# Designing a minibinder against the heme-exporter ATPase CcmA

The target is CcmA from Oceanospirillales, the ATP-hydrolyzing subunit of a transporter that takes part in cytochrome c maturation. The binder is a 92-residue minibinder. Binding was never measured here: the structures and the effects of every swap are computed by a structure prediction model.

Target sequence: MPNTAQPAPTEPVLAARRLSCERDERLLFSDLALQLAPGEALRIAGRNGSGKTTLMRGLVGLNIEVTGAVDWAETPSGAVPWLYVGHRPGISAHLTVVENLRFLAHLRDLDPDPAALAAALEAVDLSAFDDSLGHQLSAGQQRRVLLALLYLPGLPRCWVLDEPFTALDRQGVAALEAHLRAHCEQGGSLLFSTHHEPAGFVYRTLQLDTQAAAAAEAG

Starting binder sequence: MRLELYPGEEEVYEFEVYDEENGEIVTVRVTLSRPSPNLVQARDEDNVFLFEVRPKSVKILYIESEGSDLDLSFSIALSLRELLKKFRKKLQ

Structure prediction before any mutation:
């Protein structure tokens, strides 16, 4: 067998094809394809119930009802190239904010020093709450602890973010947009869902409503 | 455990976890599945967990809980990670 290893000029971080999902006898999407290149941002758009979360969860292996081929780029370590941040809070009620962030990082084999932890919490406007316990935080603040992960060093290059702006005020939205822009400018990739169109960085849009709307008109 | 857990298959596993908040031992029953060769999903009534399982490492990729006791969910995830570390040879 000849050696056919060939570098692709724009090898994708994610290539998915023939994606299909039916839920409750309703077709959410079928024969859907998408690609994500290094440095690229792809917005998944659509109304609630159009399949945005279902699609994203299927791509990362959290929803086995999504069928099709999903190919993520290989990494030197063999680890997945993605970090998934869902829309639900996932912090300990009994740990402080700083302890929660450190714990979440350690679960992923990251060992950020105290300065990195402090900088991440400052970036999501939680510095005033670093000694607060998880149960003392609002749902929005708990969400911000999870988002603080995005500011730590050593993360996977592709970020898969489900409604990352929802719990943020205007200043927080602008800060996250700037962070996501910098991530993509440095060669990172982004797959995200949002109800509104973010400003401040370049992205493509995959519109799921078009597929659902076409199916509804045919019925 | 992985040697009996092929793509498309599910396996139910039961184990005990200490619930610090309520001071009791609870029996947890999870359904394990493999969405891809190096991933293991675990699911129970309230939780979904995703693990990356490699020959020399097991990482928690995601924890989701519908319940109010997220600390129990974390304890479950840590116990499952240790379980998967013990059986990762079967996952090769």
């Amino acid at each position: 067998m000849p050696n056919t290893a060939q570098p692709a000029p724009t090898e994708p971080v994610l290539a998915a094809r023939r994606l299909s999902c039916e839920r409750d006898e309703r077709l959410l999407f079928s024969d859907l394809a998408l690609q994500l290149a290094p440095g690229e941002a792809l917005r998944i758009a659509g109304r609630n119930g159009s399949g945005k979360t279902t699609l994203m969860r299927g791509l990362v292996g959290l929803n086995i009802e999504v069928t099709g081929a999903v190919d993520w780029a290989e990494t030197p370590s063999g680890a997945v190239p993605w970090l998934y941040v869902g829309h639900r809070p996932g912090i300990s009620a009994h740990l402080t904010v700083v302890e929660n962030l450190r714990f979440l990082a350690h679960l992923r084999d990251l060992d950020p020093d105290p300065a990195a932890l402090a900088a991440a919490l400052e970036a999501v406007d939680l510095s005033a709450f670093d000694d607060s316990l998880g149960h003392q935080l609002s749902a929005g603040q708990q969400r911000r602890v999870l988002l603080a992960l995005l500011y730590l060093p050593g993360l996977p290059r592709c970020w898969v973010l489900d409604e990352p702006f929802t719990a943020l005020d205007r200043q927080g939205v602008a800060a996250l947009e700037a962070h996501l822009r910098a991530h993509c400018e440095q060669g990172g990739s982004l797959l995200f869902s949002t109800h509104h169109e973010p400003a401040g960085f370049v992205y493509r849009t995959l519109q799921l409503d078009t597929q659902a709307a076409a199916a509804a008109e045919a019925g | 455990m992985r040697l009996e857990l092929y793509p498309g298959e599910e396996e139910v596993y039961e184990f005990e976890v200490y619930d610090e908040e309520n001071g009791e031992i609870v029996t947890v029953r999870v359904t394990l599945s493999r969405p891809s060769p190096n991933l293991v999903q675990a699911r129970d009534e309230d939780n979904v967990f995703l693990f990356e399982v490699r020959p020399k490492s097991v990482k928690i990729l995601y924890i989701e809980s519908e319940g109010s006791d997220l600390d129990l969910s974390f304890s479950i995830a840590l116990s499952l990670r240790e379980l998967l570390k013990k059986f990762r040879k079967k996952l090769q």

The site on the target mixes several kinds of surface. L62, V80, W82 and Y84 offer a greasy, partly aromatic face. A long loop from G86 to L95 exposes backbone as well as side chains, and beside it a helix presents F103, L104 and L107. R57 and R88 supply positive charge, and D109 a negative one.

In the starting model, the binder's strands 3, 4 and 5 cover the greasy face, while its helix 1 and the loop before it meet the target's long loop and helix. Each step below is compared with the running best, which at first is the starting design.

## Step 1: I63M and L70H

I63M is in strand 5 and L70H in the loop before helix 1. Together they leave predicted binding about unchanged, so the running best stays. Residue 63 only grazes the target's L107, as isoleucine or as methionine. L70 rests on G90 and I91; H70 keeps G90 but loses I91. The backbone of I60 gains a hydrogen bond with that of L107, which may offset the loss.

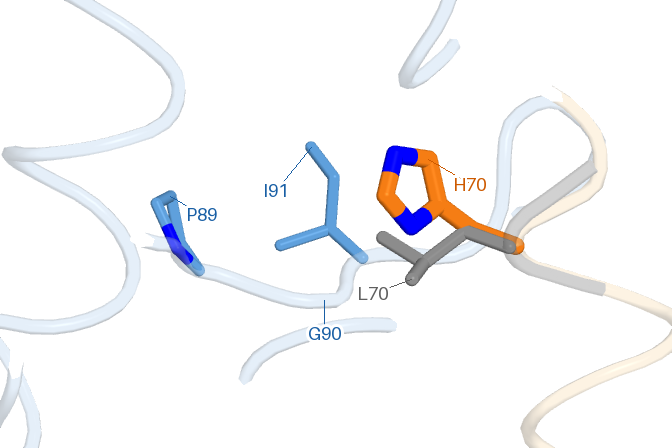
Close-up of L70H, with the old side chain gray, the new one orange and the target's P89, G90 and I91 blue. Throughout, dashed lines are the polar contacts of just the one model drawn; the discussion ignores those that don't recur across predictions.

## Step 2: E21L and E52L

E21L is in a loop and E52L in strand 4. The calculation sees no real difference, and neither swap is kept. L21 now rests on the target's H94, which E21 merely brushed. E52 touches A79 and V80 and hydrogen-bonds to the backbone of V80; L52 keeps only the A79 contact. F74 also loses I91 and S92. Gains and losses are mixed, and the pair cannot be separated.

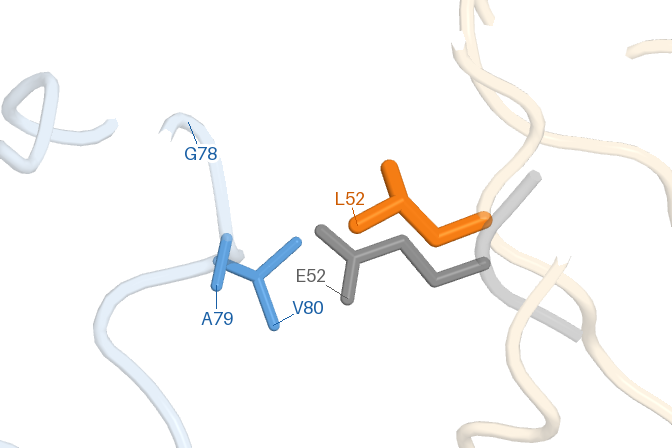
Close-up of E52L beside the target's G78, A79 and V80.

## Step 3: L61F and F74L

L61F is in strand 5 and F74L in helix 1. This pair is predicted to bind more weakly, and the running best stands. F61 still touches V80 and W82, as L61 did. L74 holds on to F103 but gives up I91 and S92, perhaps because leucine is smaller than phenylalanine. R54 also loses its hydrogen bond to the backbone of G78. Which swap does the harm is not clear from this step alone.

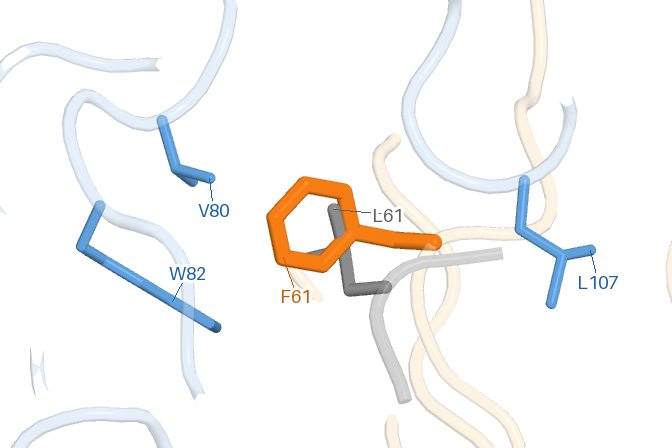
Close-up of L61F with the target's V80, W82 and L107.

## Step 4: I60V and F74M

I60V is in strand 5 and F74M in helix 1. Predicted binding is level with the running best, which remains in place. V60 of the binder keeps the contact with L107 and adds a backbone-to-backbone hydrogen bond with it. M74 still reaches S92 and F103, though not I91. Methionine is also large and nonpolar, which plausibly explains why it serves here.

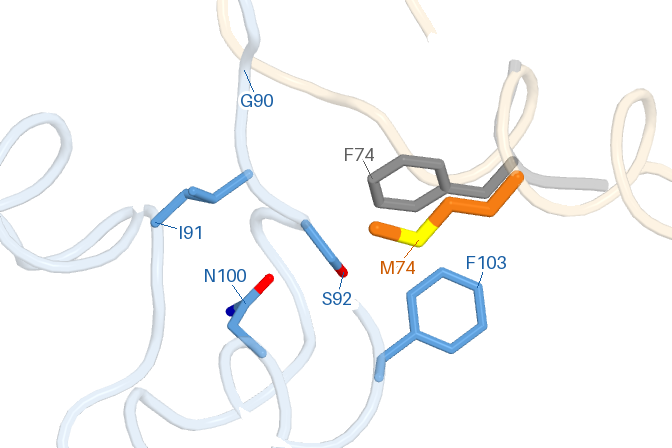
Close-up of F74M with the target's G90, I91, S92, N100 and F103.

## Step 5: F74Y

F74Y changes helix 1 alone. It is neither favored nor disfavored by the calculation, so F74 is retained. Y74 keeps F103 and loses I91 and S92, but its side chain now hydrogen-bonds to the backbone of G90. Tyrosine preserves the aromatic ring and adds a polar group, a trade that seems to balance out.

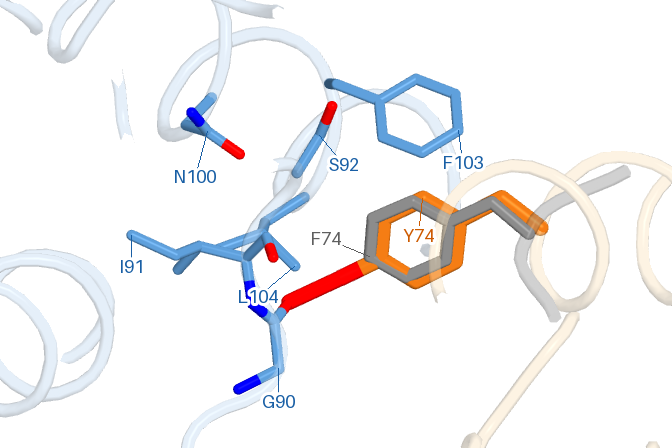
Close-up of F74Y with the target's G90, I91, S92, N100, F103 and L104.

## Step 6: E52S and I60V

E52S is in strand 4 and I60V in strand 5. The pair comes out about even, and neither swap is carried forward. S52 has no lasting contact with the target, so the touches on A79 and V80 and the hydrogen bond to V80's backbone all go. The salt bridge from E66 to R88 disappears too. V60 again pairs its backbone with that of L107, which may compensate.

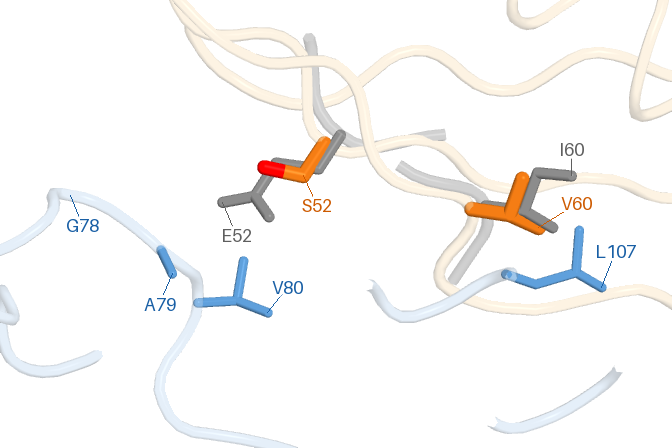
Close-up of I60V and E52S with the target's G78, A79, V80 and L107.

## Step 7: D44N and S68G

D44N is in strand 3 and S68G in the loop before helix 1. The pair is predicted to bind more tightly and becomes the running best. Residue 44 has no lasting contact before or after, while G68 comes just close enough to graze G90 and I91. Elsewhere, R43 gains a hydrogen bond to the backbone of L62, and F74 exchanges I91 for L107. Glycine's small size may ease the loop's fit, but the two swaps were not tested apart.

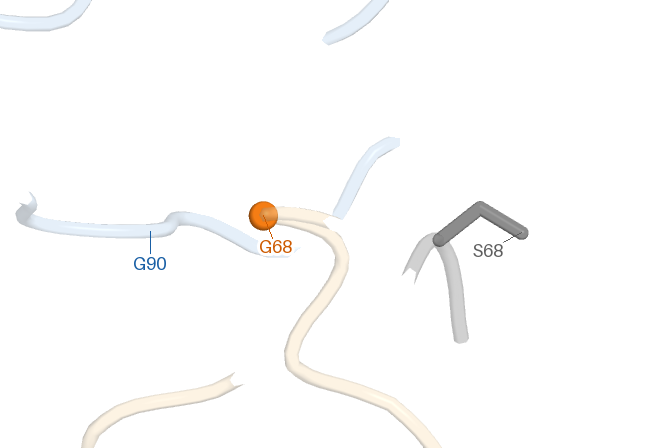
S68G near the target's G90, with the old binder laid onto the new pose.

## Step 8: L61F

L61F returns in strand 5, now by itself. It is predicted to bind much more weakly, and L61 stays. F61 still touches V80 and W82, so its own contacts do not explain the drop. Around it, L50 loses W82, and R54 shifts from G78 to A79, losing its hydrogen bond to G78's backbone. The bulkier ring may crowd its neighbors.

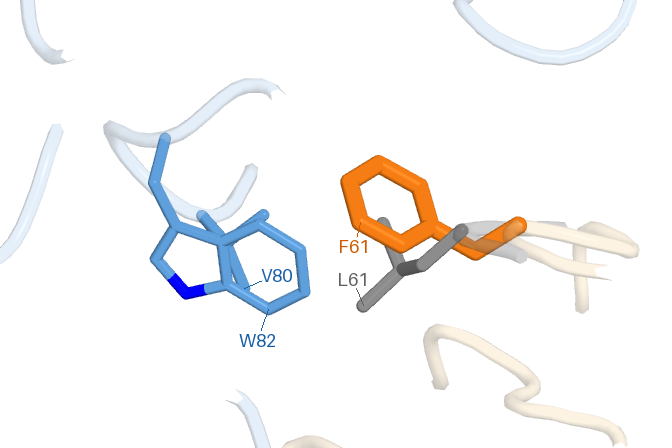
Close-up of L61F with the target's V80 and W82.

## Step 9: I60V

I60V is tried without a partner in strand 5. It is favored by the calculation and joins D44N and S68G in the running best. I60 had only grazed L107 and R108; V60 sits firmly against L107 and pairs its backbone with it. The backbone of L61 now hydrogen-bonds to R108, and R54 moves from G78 to S77 and A79. The L107 pairing also appeared in steps 4 and 6 without a net gain, so it cannot be the whole explanation; the partner swaps or the earlier background may have masked a benefit.

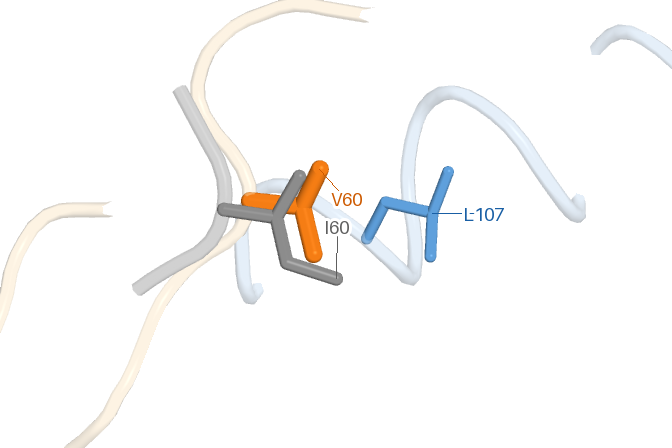
Close-up of I60V beside the target's L107.

## Step 10: L70E and D71N

L70E is in the loop before helix 1, and D71N is at the start of that helix. Predicted binding holds steady, and the running best is unchanged. E70 still touches G90 and I91 but loses the backbone hydrogen bond with I91. N71 keeps S92 and H94 in contact, yet hydrogen-bonds only to S92, where D71 also bonded to H94 and to the backbone of A93 and H94. D69 loses its hydrogen bond to A93's backbone as well. The contacts do not show why so many losses cost so little.

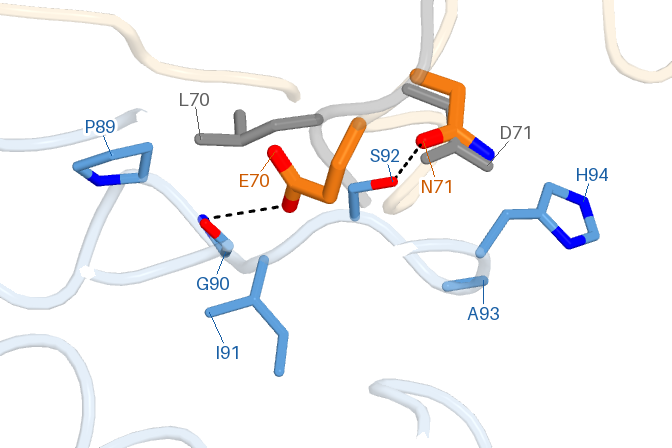
Close-up of D71N and L70E with the target's P89, G90, I91, S92, A93 and H94.

## Step 11: L50E

L50E puts a charge in strand 4. It is strongly disfavored by the calculation, and L50 is kept. L50 lies against L62 and W82, whereas with E50 the model can no longer place the binder with confidence. A negative charge is likely a poor match for that greasy pair.

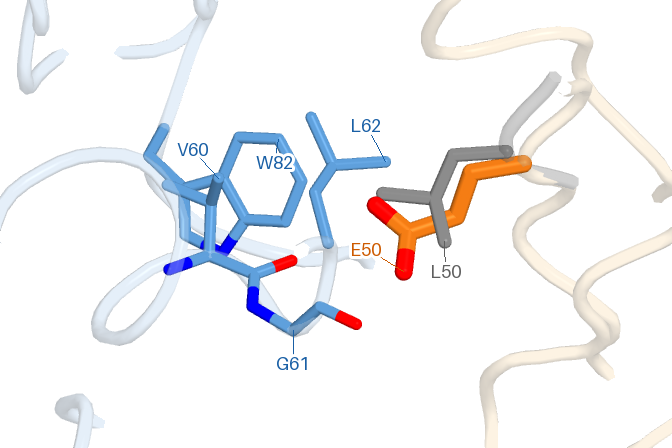
Close-up of L50E with the target's V60, G61, L62 and W82.

## Step 12: E21D and L39Q

E21D is in a loop and L39Q in strand 3. Together they are predicted to bind more weakly, so both are dropped. D21 keeps its contact with H94 and adds a hydrogen bond to it. L39 had only brushed the target's V60 and V80, and Q39 hydrogen-bonds to the backbone of the target's V60. These contacts look like gains, so they do not explain the result.

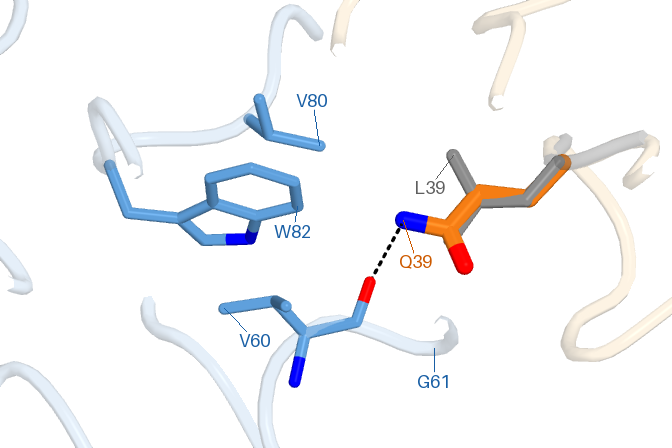
Close-up of L39Q with the target's V60, G61, V80 and W82.

## Step 13: K59N

K59N removes a positive charge from strand 5. The prediction barely registers it, and K59 stays. K59 touches R108 and D109; N59 keeps only R108. Having a positive charge near D109 seems to matter little here.

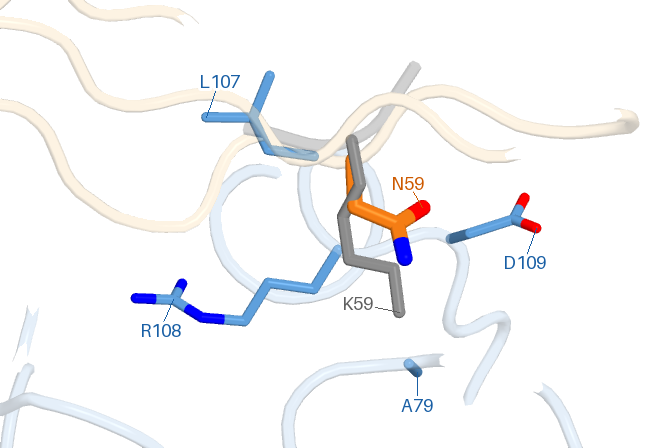
Close-up of K59N with the target's A79, L107, R108 and D109.

## Step 14: Y62D

Y62D replaces an aromatic residue in strand 5. It is predicted to bind far more weakly, and Y62 remains. D62 still touches L62 and Y84 of the target, but a small, charged side chain is probably a poor substitute for a ring there. Hydrogen bonds are also lost at a distance, from R43 to L62, D69 to A93 and L70 to I91.

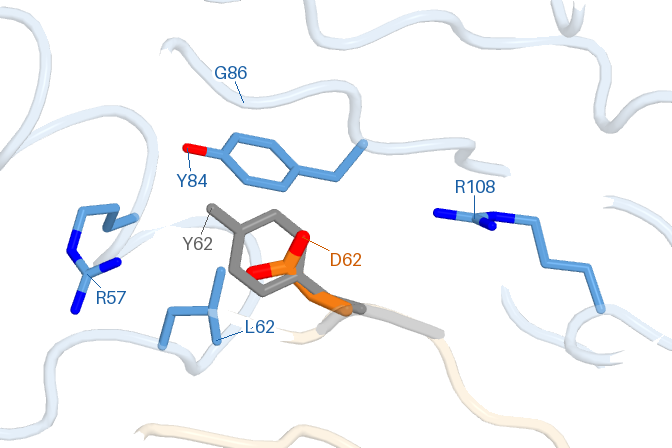
Close-up of Y62D with the target's R57, L62, Y84, G86 and R108.

## Step 15: F74D

F74D puts a charge in helix 1. The calculation disfavors it heavily, and F74 is kept. F74 touches S92, L95, F103, L104 and L107; D74 retains F103 alone. Aspartate is small and charged, so it likely suits this mostly greasy pocket badly. The salt bridge from E64 to R88 is lost too.

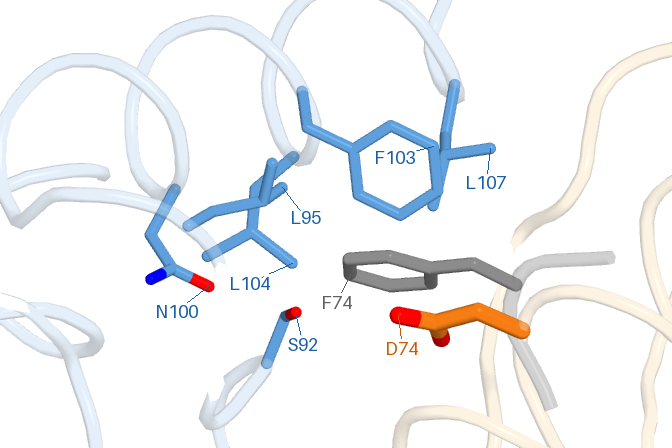
Close-up of F74D with the target's S92, L95, N100, F103, L104 and L107.

## Step 16: I63K and D69L

I63K is in strand 5 and D69L in the loop before helix 1. The pair is predicted to bind far more weakly, and the running best stands. K63 gains a hydrogen bond to G90's backbone, while L69 loses D69's bond to the backbone of A93 and touches nothing lastingly. L70 also loses its backbone bond with I91. Both of those bonds were lost in step 10 without penalty, so they do not settle the cause.

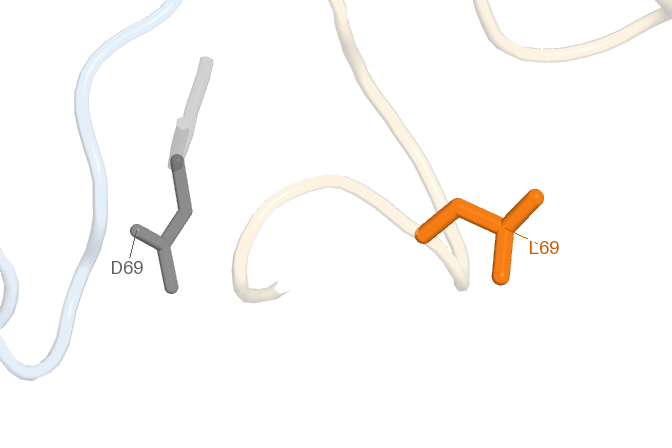
D69L, with the old binder laid onto the new pose and no target residue close enough to be drawn.

## The final design

The overall best is the design from step 9, carrying D44N, S68G and I60V. It is predicted to bind far more tightly than the starting design.

Final binder sequence: MRLELYPGEEEVYEFEVYDEENGEIVTVRVTLSRPSPNLVQARNEDNVFLFEVRPKSVKVLYIESEGGDLDLSFSIALSLRELLKKFRKKLQ

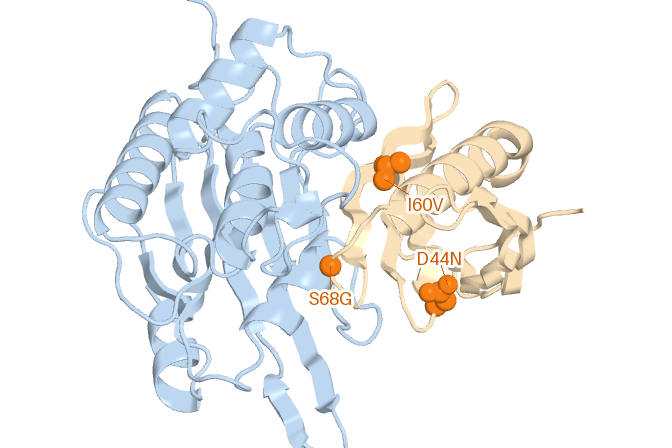
The whole final complex, target pale blue and binder pale orange, with the side chains that differ from the start as orange spheres.

## What this target wants from a binder

The predictions favor a greasy core matched to the target's greasy face. L50 should stay nonpolar against L62 and W82. Y62 appears to need its ring against L62 and Y84, though aspartate is the only replacement tried. At residue 61, leucine is favored over phenylalanine, which fails alone and in a pair despite keeping its contacts.

Residue 74 calls for a large, mostly nonpolar side chain facing F103 and its neighbors. Tyrosine holds level, as does methionine alongside I60V; aspartate is strongly disfavored, and leucine was seen only in a losing pair. At residue 60, valine is favored in the improved background and neutral in two earlier pairs.

The rim is more forgiving. Changes at E52 and K59 cost little, as did those at L70 and D71, although most were tested in pairs. D44N with S68G helps, but the credit cannot be divided. L39Q with E21D, and I63K with D69L, are pairs to avoid until their members are tested separately. E64 and E66 offer negative charge to R57 and R88, a sensible match that no swap has tested directly.

Above all, the predictions warn against placing negative charge at residues 50, 62 or 74, and against judging a swap by its contact list alone.